A tryptophan flanked by arginine-rich helices and loops marks this site on the target, a limonene-1,2-epoxide hydrolase domain-containing protein from Actinomycetota. The binder is a helical miniprotein of 85 residues. All structures and binding outcomes here are predicted by computer, and none has been measured.

Target sequence: MDEQLVAENAAVVRRVCEAWAVMDRDEFHRLFDPDVDYRNIPIEGDRHLGPDAVHDILYRFAQAWDVTLRVDHLVADERSVLTERTERFVHRAGQRDSFELPVMGAFELQDGRITRWRDYFERSHLRLR

Starting binder sequence: MNYKKLSSSERIDLMEKALKKESKKLAKEKDEKKIAKILKKLAKKAVKYGITASQLIALASIFPGITQEEEQNLISYFLDLKKKQ

Co-folded model of the target and the binder:
């Protein structure tokens, strides 16, 4: 096991989870593979392909919502990172109820770049039927 | 218009424009049947423009003229339409 590679994979994912709001678009392109595939598994067809699409969905949520994120647990190997996170959404204009979203995330990496990102969560927390 | 040739950003911009226009109508409308008709029209546009559910939630959340209940109904209508594809 390459301990340096494992540590580097963990650091990439932790930075995205904890600091995406201060990452510029160039940093997104450095940390995500050009063909990255980001999916919200509980929502059919909810895919975002490429670093620009990942950037745009995260920032679109941030326009309406104050999003804070805590990485509760993280485990990594040479190819993958698994996270348990707690995400809290507070509507900036106060016109929607605040909510928390417990999330399990699975990330795959190649050459220090995220190639796949799958989030698993309960749909009821998004108030979706 | 061939929406599949548009970039993701361009399709999102079209959806945001539609939401902005209809949010003004929703803010004034009290008839539940007319509200549902507006929301179903928006859901159909979101499908047509190739918008994801996450994108639609994020966009609809911006507009004060769209209530939390109306947003939830919009997303529900959208997901129902996607299941039929």
């Amino acid at each position: 096991m390459d301990e340096q590679l494992v540590a580097e994979n963990a650091a990439v994912v932790r930075r995205v989870c904890e600091a995406w709001a201060v990452m510029d678009r160039d940093e997104f392109h450095r940390l995500f593979d050009p063909d990255v595939d980001y999916r919200n598994i509980p929502i059919e067809g909810d895919r975002h392909l490429g670093p620009d699409a990942v950037h745009d969905i995260l920032y679109r949520f941030a326009q309406a919502w104050d999003v804070t994120l805590r990485v509760d647990h993280l485990v990594a190997d040479e190819r993958s990172v698994l996270t348990e996170r707690t995400e809290r959404f507070v509507h900036r204009a106060g016109q929607r109820d605040s909510f928390e979203l417990p999330v399990m995330g699975a990330f795959e990496l190649q050459d220090g770049r995220i190639t796949r990102w799958r989030d698993y969560f309960e749909r009821s927390h998004l108030r979706l039927r | 218009m061939n929406y599949k040739k548009l970039s993701s950003s361009e399709r999102i911009d079209l959806m945001e424009k539609a939401l902005k226009k209809e949010s003004k109508k929703l803010a004034k409308e009290k008839d539940e049947k007319k509200i549902a008709k507006i929301l179903k029209k928006l859901a159909k546009k979101a499908v047509k423009y190739g918008i994801t559910a996450s994108q639609l939630i994020a966009l609809a959340s911006i507009f004060p003229g769209i209530t939390q209940e109306e947003e939830q109904n919009l997303i529900s209508y959208f997901l129902d339409l996607k299941k039929k594809q």

At the start, the binder's third helix lies along the target's Ile57, Arg60 and Phe61 and reaches that tryptophan, Trp65. Its first helix offers Asp13 and Glu16 to the target's Arg60, while its fourth meets the target's Arg96, Asp97, Arg127 and Leu128. Each candidate carries mutations in the binder and is compared with the template, the best design so far.

Does Leu79→Phe enhance affinity, reduce it or leave it alone? It is predicted to be neutral. Leu79, in the binder's fourth helix, only grazes the target's Ile43, Arg123 and Leu128. The larger ring settles against Ile43 and Leu128, a reasonable hydrophobic match, but the added contact brings no clear benefit. The template keeps leucine.

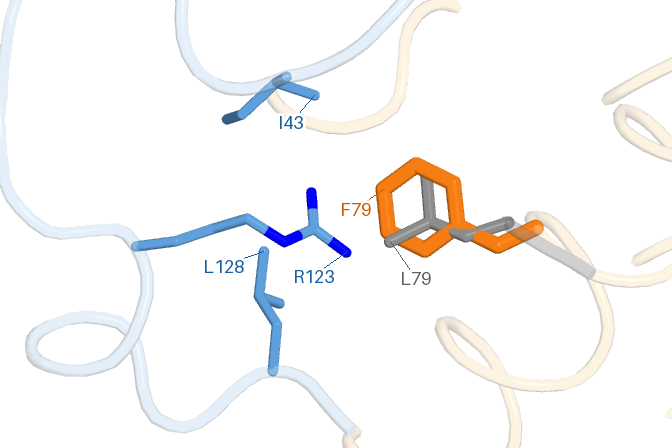
Leu79→Phe beside the target's Ile43, Arg123 and Leu128, with the old side chain gray, the new one orange and target residues blue. These views use one predicted model apiece and draw its polar contacts as dashes; the text goes by what most predictions agree on, which may be fewer bonds.

Would Ala58→Arg/Ile62→Lys lose grip on the target? Yes, the predicted grip loosens greatly. In the template's third helix, Ala58 rests against the target's Arg60 and Phe61, and Ile62 brushes its Gln63 and Ala64. The candidate cannot be placed reliably, so there are no new contacts to read. Long, positive side chains near the target's Arg60 could plausibly cause crowding and repulsion. Both mutations are dropped.

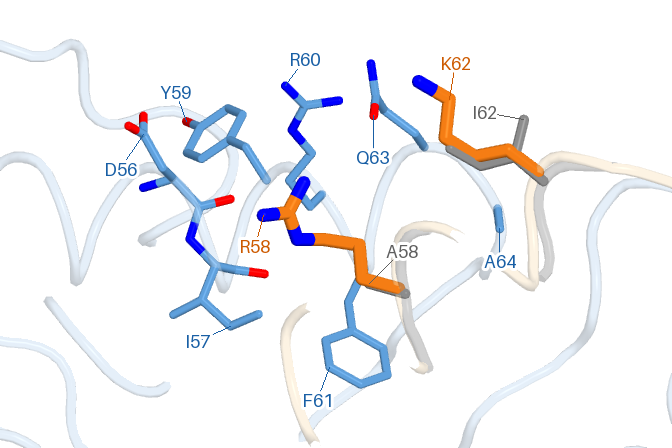
Ala58→Arg/Ile62→Lys laid onto the template's pose, near target residues including Arg60, Phe61, Gln63 and Ala64.

What is expected of Gln68→Ser/Gln72→Lys? Binding is likely impaired relative to the template. Gln68, in the fourth helix, hydrogen-bonds to both the side chain and backbone of the target's Asp97. The shorter serine bonds to the target's Arg96 instead and loses Asp97. Lys72 still lies against the target's Arg127, but now sets positive charge beside positive charge. Either change could be responsible, and neither is kept.

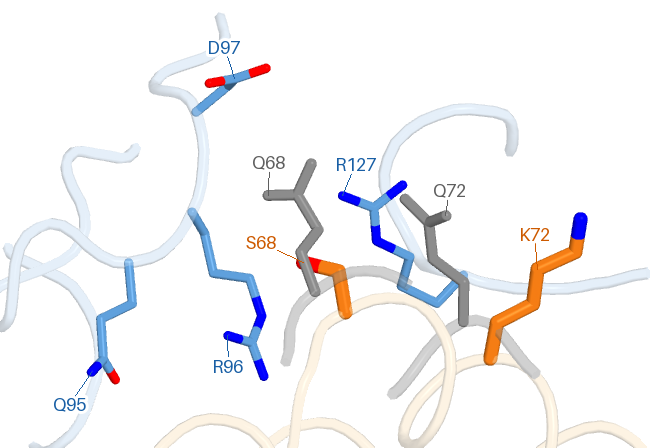
Gln68→Ser/Gln72→Lys with the target's Gln95, Arg96, Asp97 and Arg127.

How does Ser9→Gly/Gln72→Glu affect affinity? It is predicted to enhance it. Glu72 keeps glutamine's contact with the target's Arg127 and adds a salt bridge. In the first helix, Ser9 has no lasting partner, and Gly9 only skims the target's Asp56, though the neighboring Ser8 now meets the target's Ala53. The charge pair is the more obvious explanation, but the mutations are not tested apart. Both enter the template.

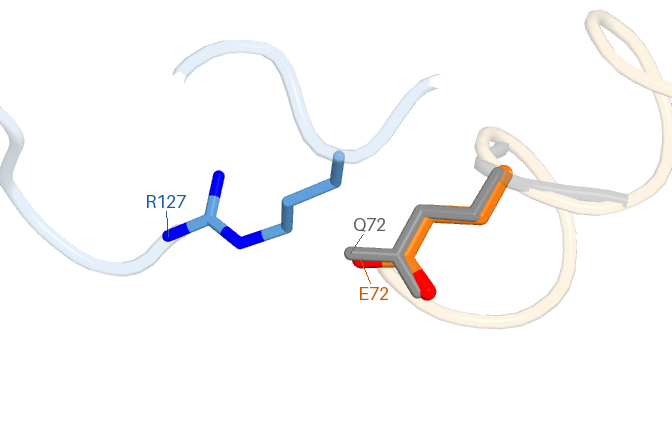
Gln72→Glu with the target's Arg127.

Would Thr67→Ser weaken the binder's hold? No, the computed hold stays about the same. This residue sits in the loop before the fourth helix and has only glancing contact with the target's Arg96, before and after. Threonine's methyl group seems to do little for the interface, and the template is unchanged.

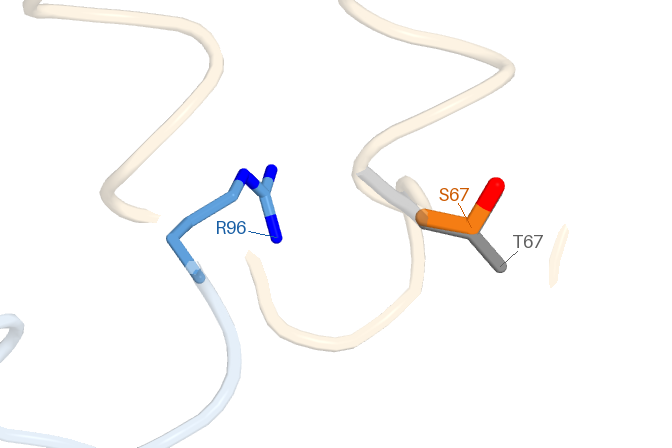
Thr67→Ser with the target's Arg96.

How should Thr52→Ser/Leu79→Lys compare with the template? Predicted binding is severely impaired. Thr52, in the loop before the third helix, nestles against the target's Asp46 and His48 and hydrogen-bonds to both. Serine retains only the bond to Asp46. Lys79 brings a like charge close to the target's Arg123, and the binder's Gln68 and Ile75 also lose contacts. Lost packing and repulsion may both contribute, and the pair is discarded.

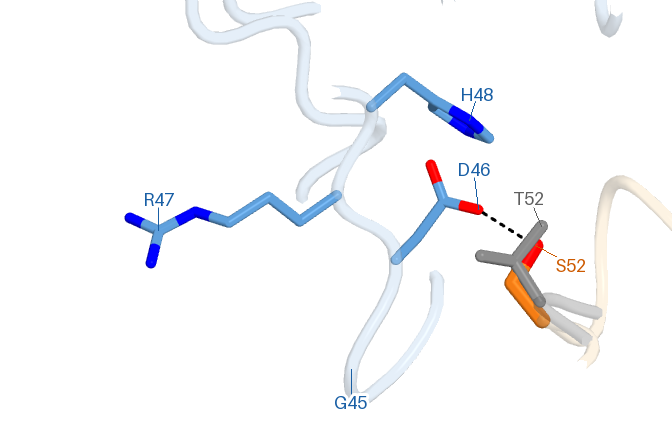
Thr52→Ser with the target's Gly45, Asp46, Arg47 and His48.

Does Glu16→Ala/Ser61→Asp raise or lower affinity? The prediction is neutral. Ala16 gives up the first helix's salt bridge from Glu16 to the target's Arg60. In the third helix, Asp61 preserves serine's contacts with the target's Trp65 and His91 and adds a salt bridge to its Arg96. This looks like an even trade, though a paired change cannot establish that. The template stands.

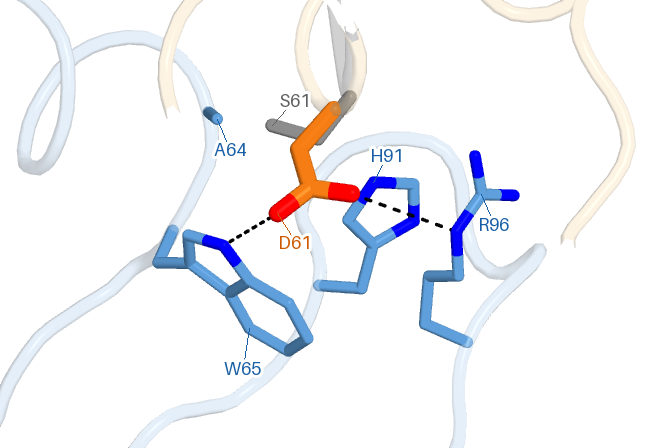
Ser61→Asp with the target's Ala64, Trp65, His91 and Arg96.

Would Ile62→Val loosen the grip? No, the modelled grip is much the same. Ile62 leans on the target's Gln63, whereas the smaller valine leans on its Ala64. Either branched hydrophobic residue appears to serve here, and isoleucine stays.

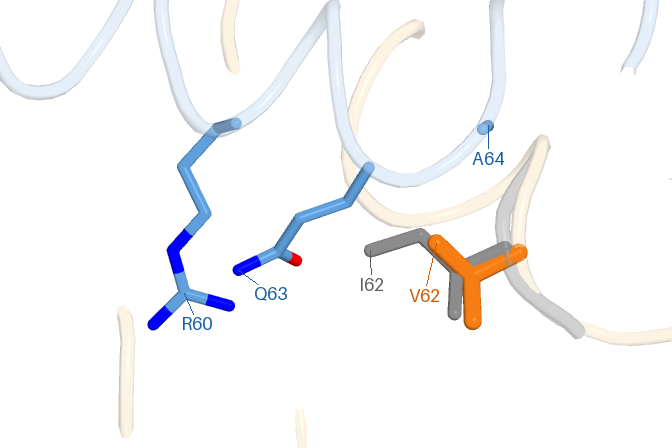
Ile62→Val with the target's Arg60, Gln63 and Ala64.

What is the outlook for Ser61→Asp alone? Binding is likely comparable to the template's. The salt bridge to the target's Arg96 forms again, while the binder's Thr52 again loses contacts with the target's Asp46 and His48. The new bridge thus yields no net gain even with Glu16 present, which suggests that removing Glu16 costs little in this setting. Aspartate is not adopted.

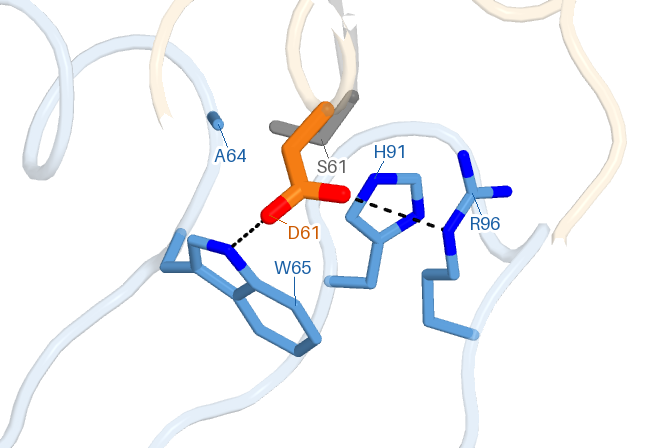
Ser61→Asp with the target's Ala64, Trp65, His91 and Arg96.

Is Ala60→Tyr affinity-enhancing, affinity-reducing or neutral? It is predicted to reduce affinity. The binder's Ala60, in the third helix, makes a backbone hydrogen bond to the target's Arg96. With tyrosine that bond disappears, and the binder's Gln68 lets go of the target's Asp97. The bulky ring probably disturbs the fit against this target loop, so the template retains alanine.

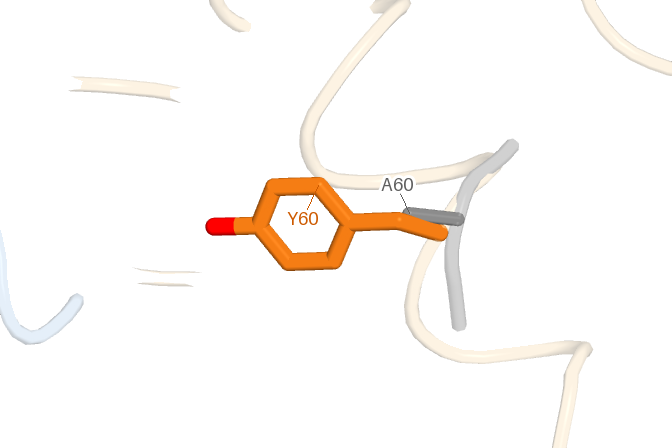
Ala60→Tyr, with no target residue near enough to be drawn.

Would Ala58→Val/Ser61→Glu cost the binder some grip? Yes, its computed grip loosens. Val58 adds the target's Ile57 to alanine's partners, and Glu61 keeps the contacts with the target's Trp65 and His91 without gaining aspartate's salt bridge. Meanwhile, the binder's Ile57 leaves the target's Phe61, and the binder's Thr52 loses contacts. The extra bulk may shift the third helix, although neither mutation can be singled out. Both are set aside.

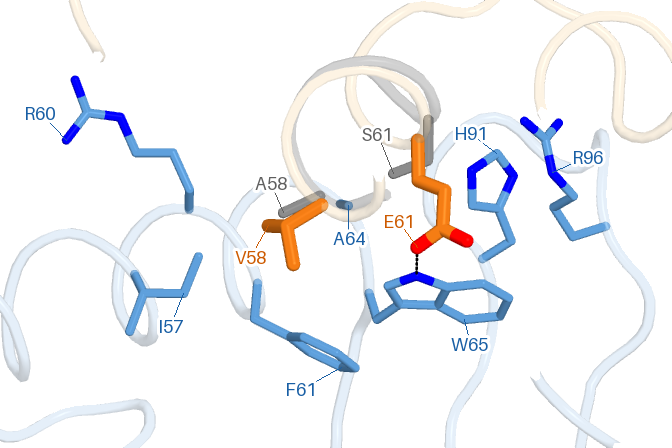
Ala58→Val/Ser61→Glu with target residues including Ile57, Arg60, Phe61, Trp65 and His91.

Where does Ser61→Ala stand against the template? Binding is likely improved. Alanine gives up the hydrogen bond to the target's Trp65, yet still rests on that residue and keeps the backbone bond to the target's His91. The binder's Ile62 also gains contact with the target's Arg60 and Ala64. A small, nonpolar, helix-favoring side chain may suit the tryptophan better than a hydroxyl that must shed water to bind. Ala61 joins the template.

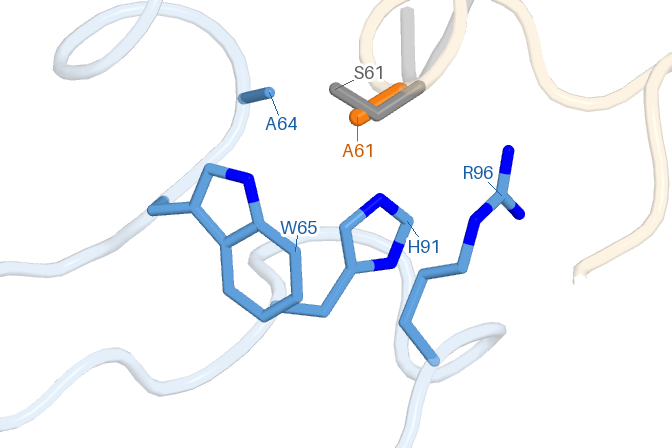
Ser61→Ala with the target's Ala64, Trp65, His91 and Arg96.

What does Ile12→Met/Glu72→Asp do to affinity? The predicted effect is an enhancement. In the first helix, flexible Met12 keeps isoleucine's contacts with the target's Asp56 and Arg60 and extends to its Ile57. Asp72 lies less closely against the target's Arg127 but preserves the salt bridge, and the binder's Ser76 gains a hydrogen bond to the target's Arg129. The credit cannot be divided, and both mutations are carried forward.

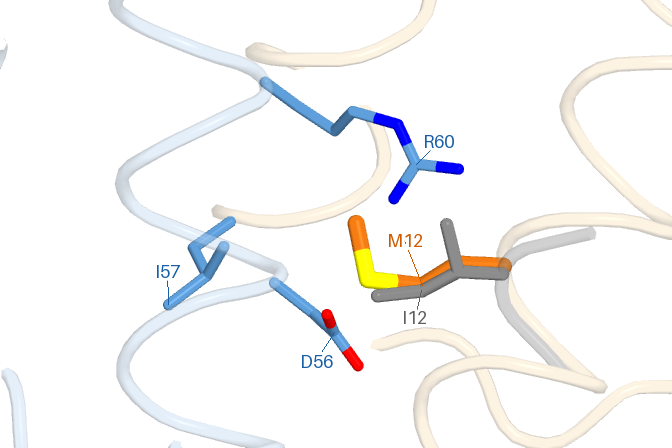
Ile12→Met with the target's Asp56, Ile57 and Arg60.

Would Ser8→Leu/Gln68→Asp slacken the hold on the target? Yes, and by a large margin in the prediction. Leu8, in the first helix, makes fuller contact with the target's Ala53. Asp68 forms salt bridges to the target's Arg96 and Arg127, but abandons glutamine's hydrogen bonds to its Asp97. The binder's Pro64 also loses a backbone bond to the target's Gln95. Salt bridges may be a poor substitute for these links, though leucine could share the blame. Neither mutation is retained.

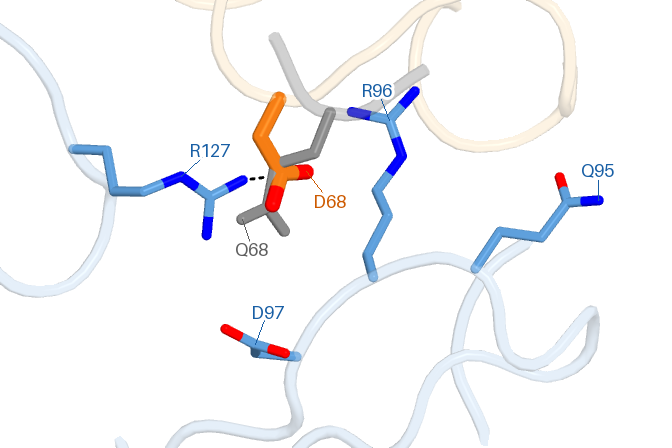
Gln68→Asp with the target's Gln95, Arg96, Asp97 and Arg127.

How is Glu16→Ala/Ala61→Asp expected to fare? Binding is likely impaired. Ala16 forfeits a salt bridge to the target's Arg60, and the binder's Met12 slips off the target's Ile57 and Arg60. Asp61 bonds to the target's Trp65 and Arg96, as before. The same residues are neutral against a Ser61 template, so giving up the preferred alanine may explain part of the decline. The template is left as it is.

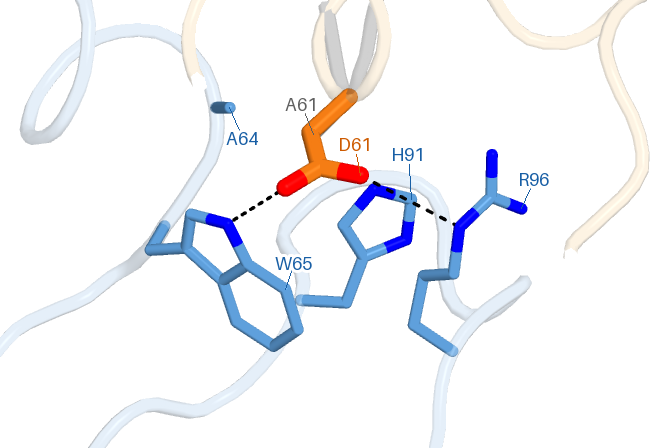
Ala61→Asp with the target's Ala64, Trp65, His91 and Arg96.

Does Ala61→Gly/Pro64→Ile help affinity, harm it or do neither? It is computed to be neutral. Gly61 keeps the backbone bond to the target's His91 but no longer rests on its Trp65. Ile64, in the loop after the third helix, keeps proline's backbone bond to the target's Gln95 and adds side-chain contact there. The loss and gain may cancel, and the template does not change.

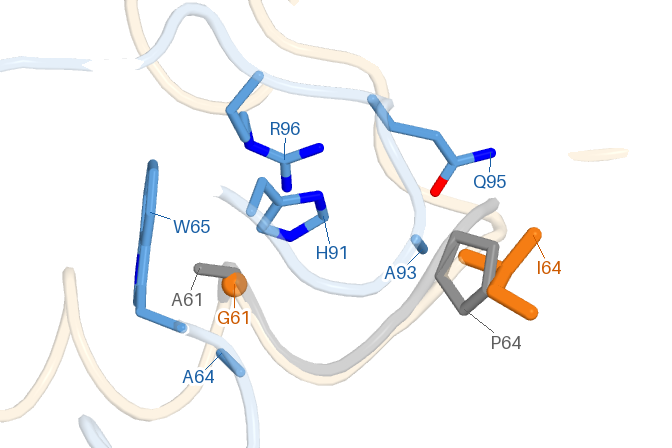
Ala61→Gly/Pro64→Ile with target residues including Trp65, His91, Gln95 and Arg96.

The best design overall carries Ser9→Gly/Ile12→Met/Ser61→Ala/Gln72→Asp. It is predicted to bind far better than the starting design, with a confidently modelled interface.

Final binder sequence: MNYKKLSSGERMDLMEKALKKESKKLAKEKDEKKIAKILKKLAKKAVKYGITASQLIALAAIFPGITQEEEDNLISYFLDLKKKQ

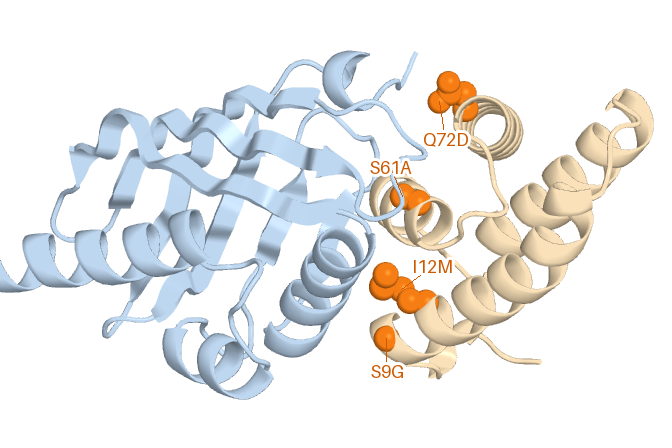
The whole final complex, with the target pale blue, the binder pale orange and side chains that differ from the start as orange spheres.

What does this target want from a binder? The predictions favor a close-fitting third helix, with alanine at binder positions 58, 60 and 61 meeting the target's Phe61, Arg96 and Trp65, respectively. Hydrophobic residues at binder positions 12, 57, 59 and 62 surround this core, and Thr52 holds the target's Asp46. Along the target's Gln95–Asp97 loop, the favored designs keep their backbone hydrogen bonds and the neutral amide of the binder's Gln68. They also pair acidic binder residues with target arginines: Asp13 and Glu16 with Arg60, Glu71 with Arg96, and position 72 with Arg127.

The predictions disfavor candidates that add bulk at binder position 58 or 60, shorten Gln68, or place positive charge beside the target's arginines, although most of this evidence comes from paired mutations. Nor do they reward every salt bridge: aspartate gains one at binder position 61, yet alanine is the better predicted partner for the target's tryptophan.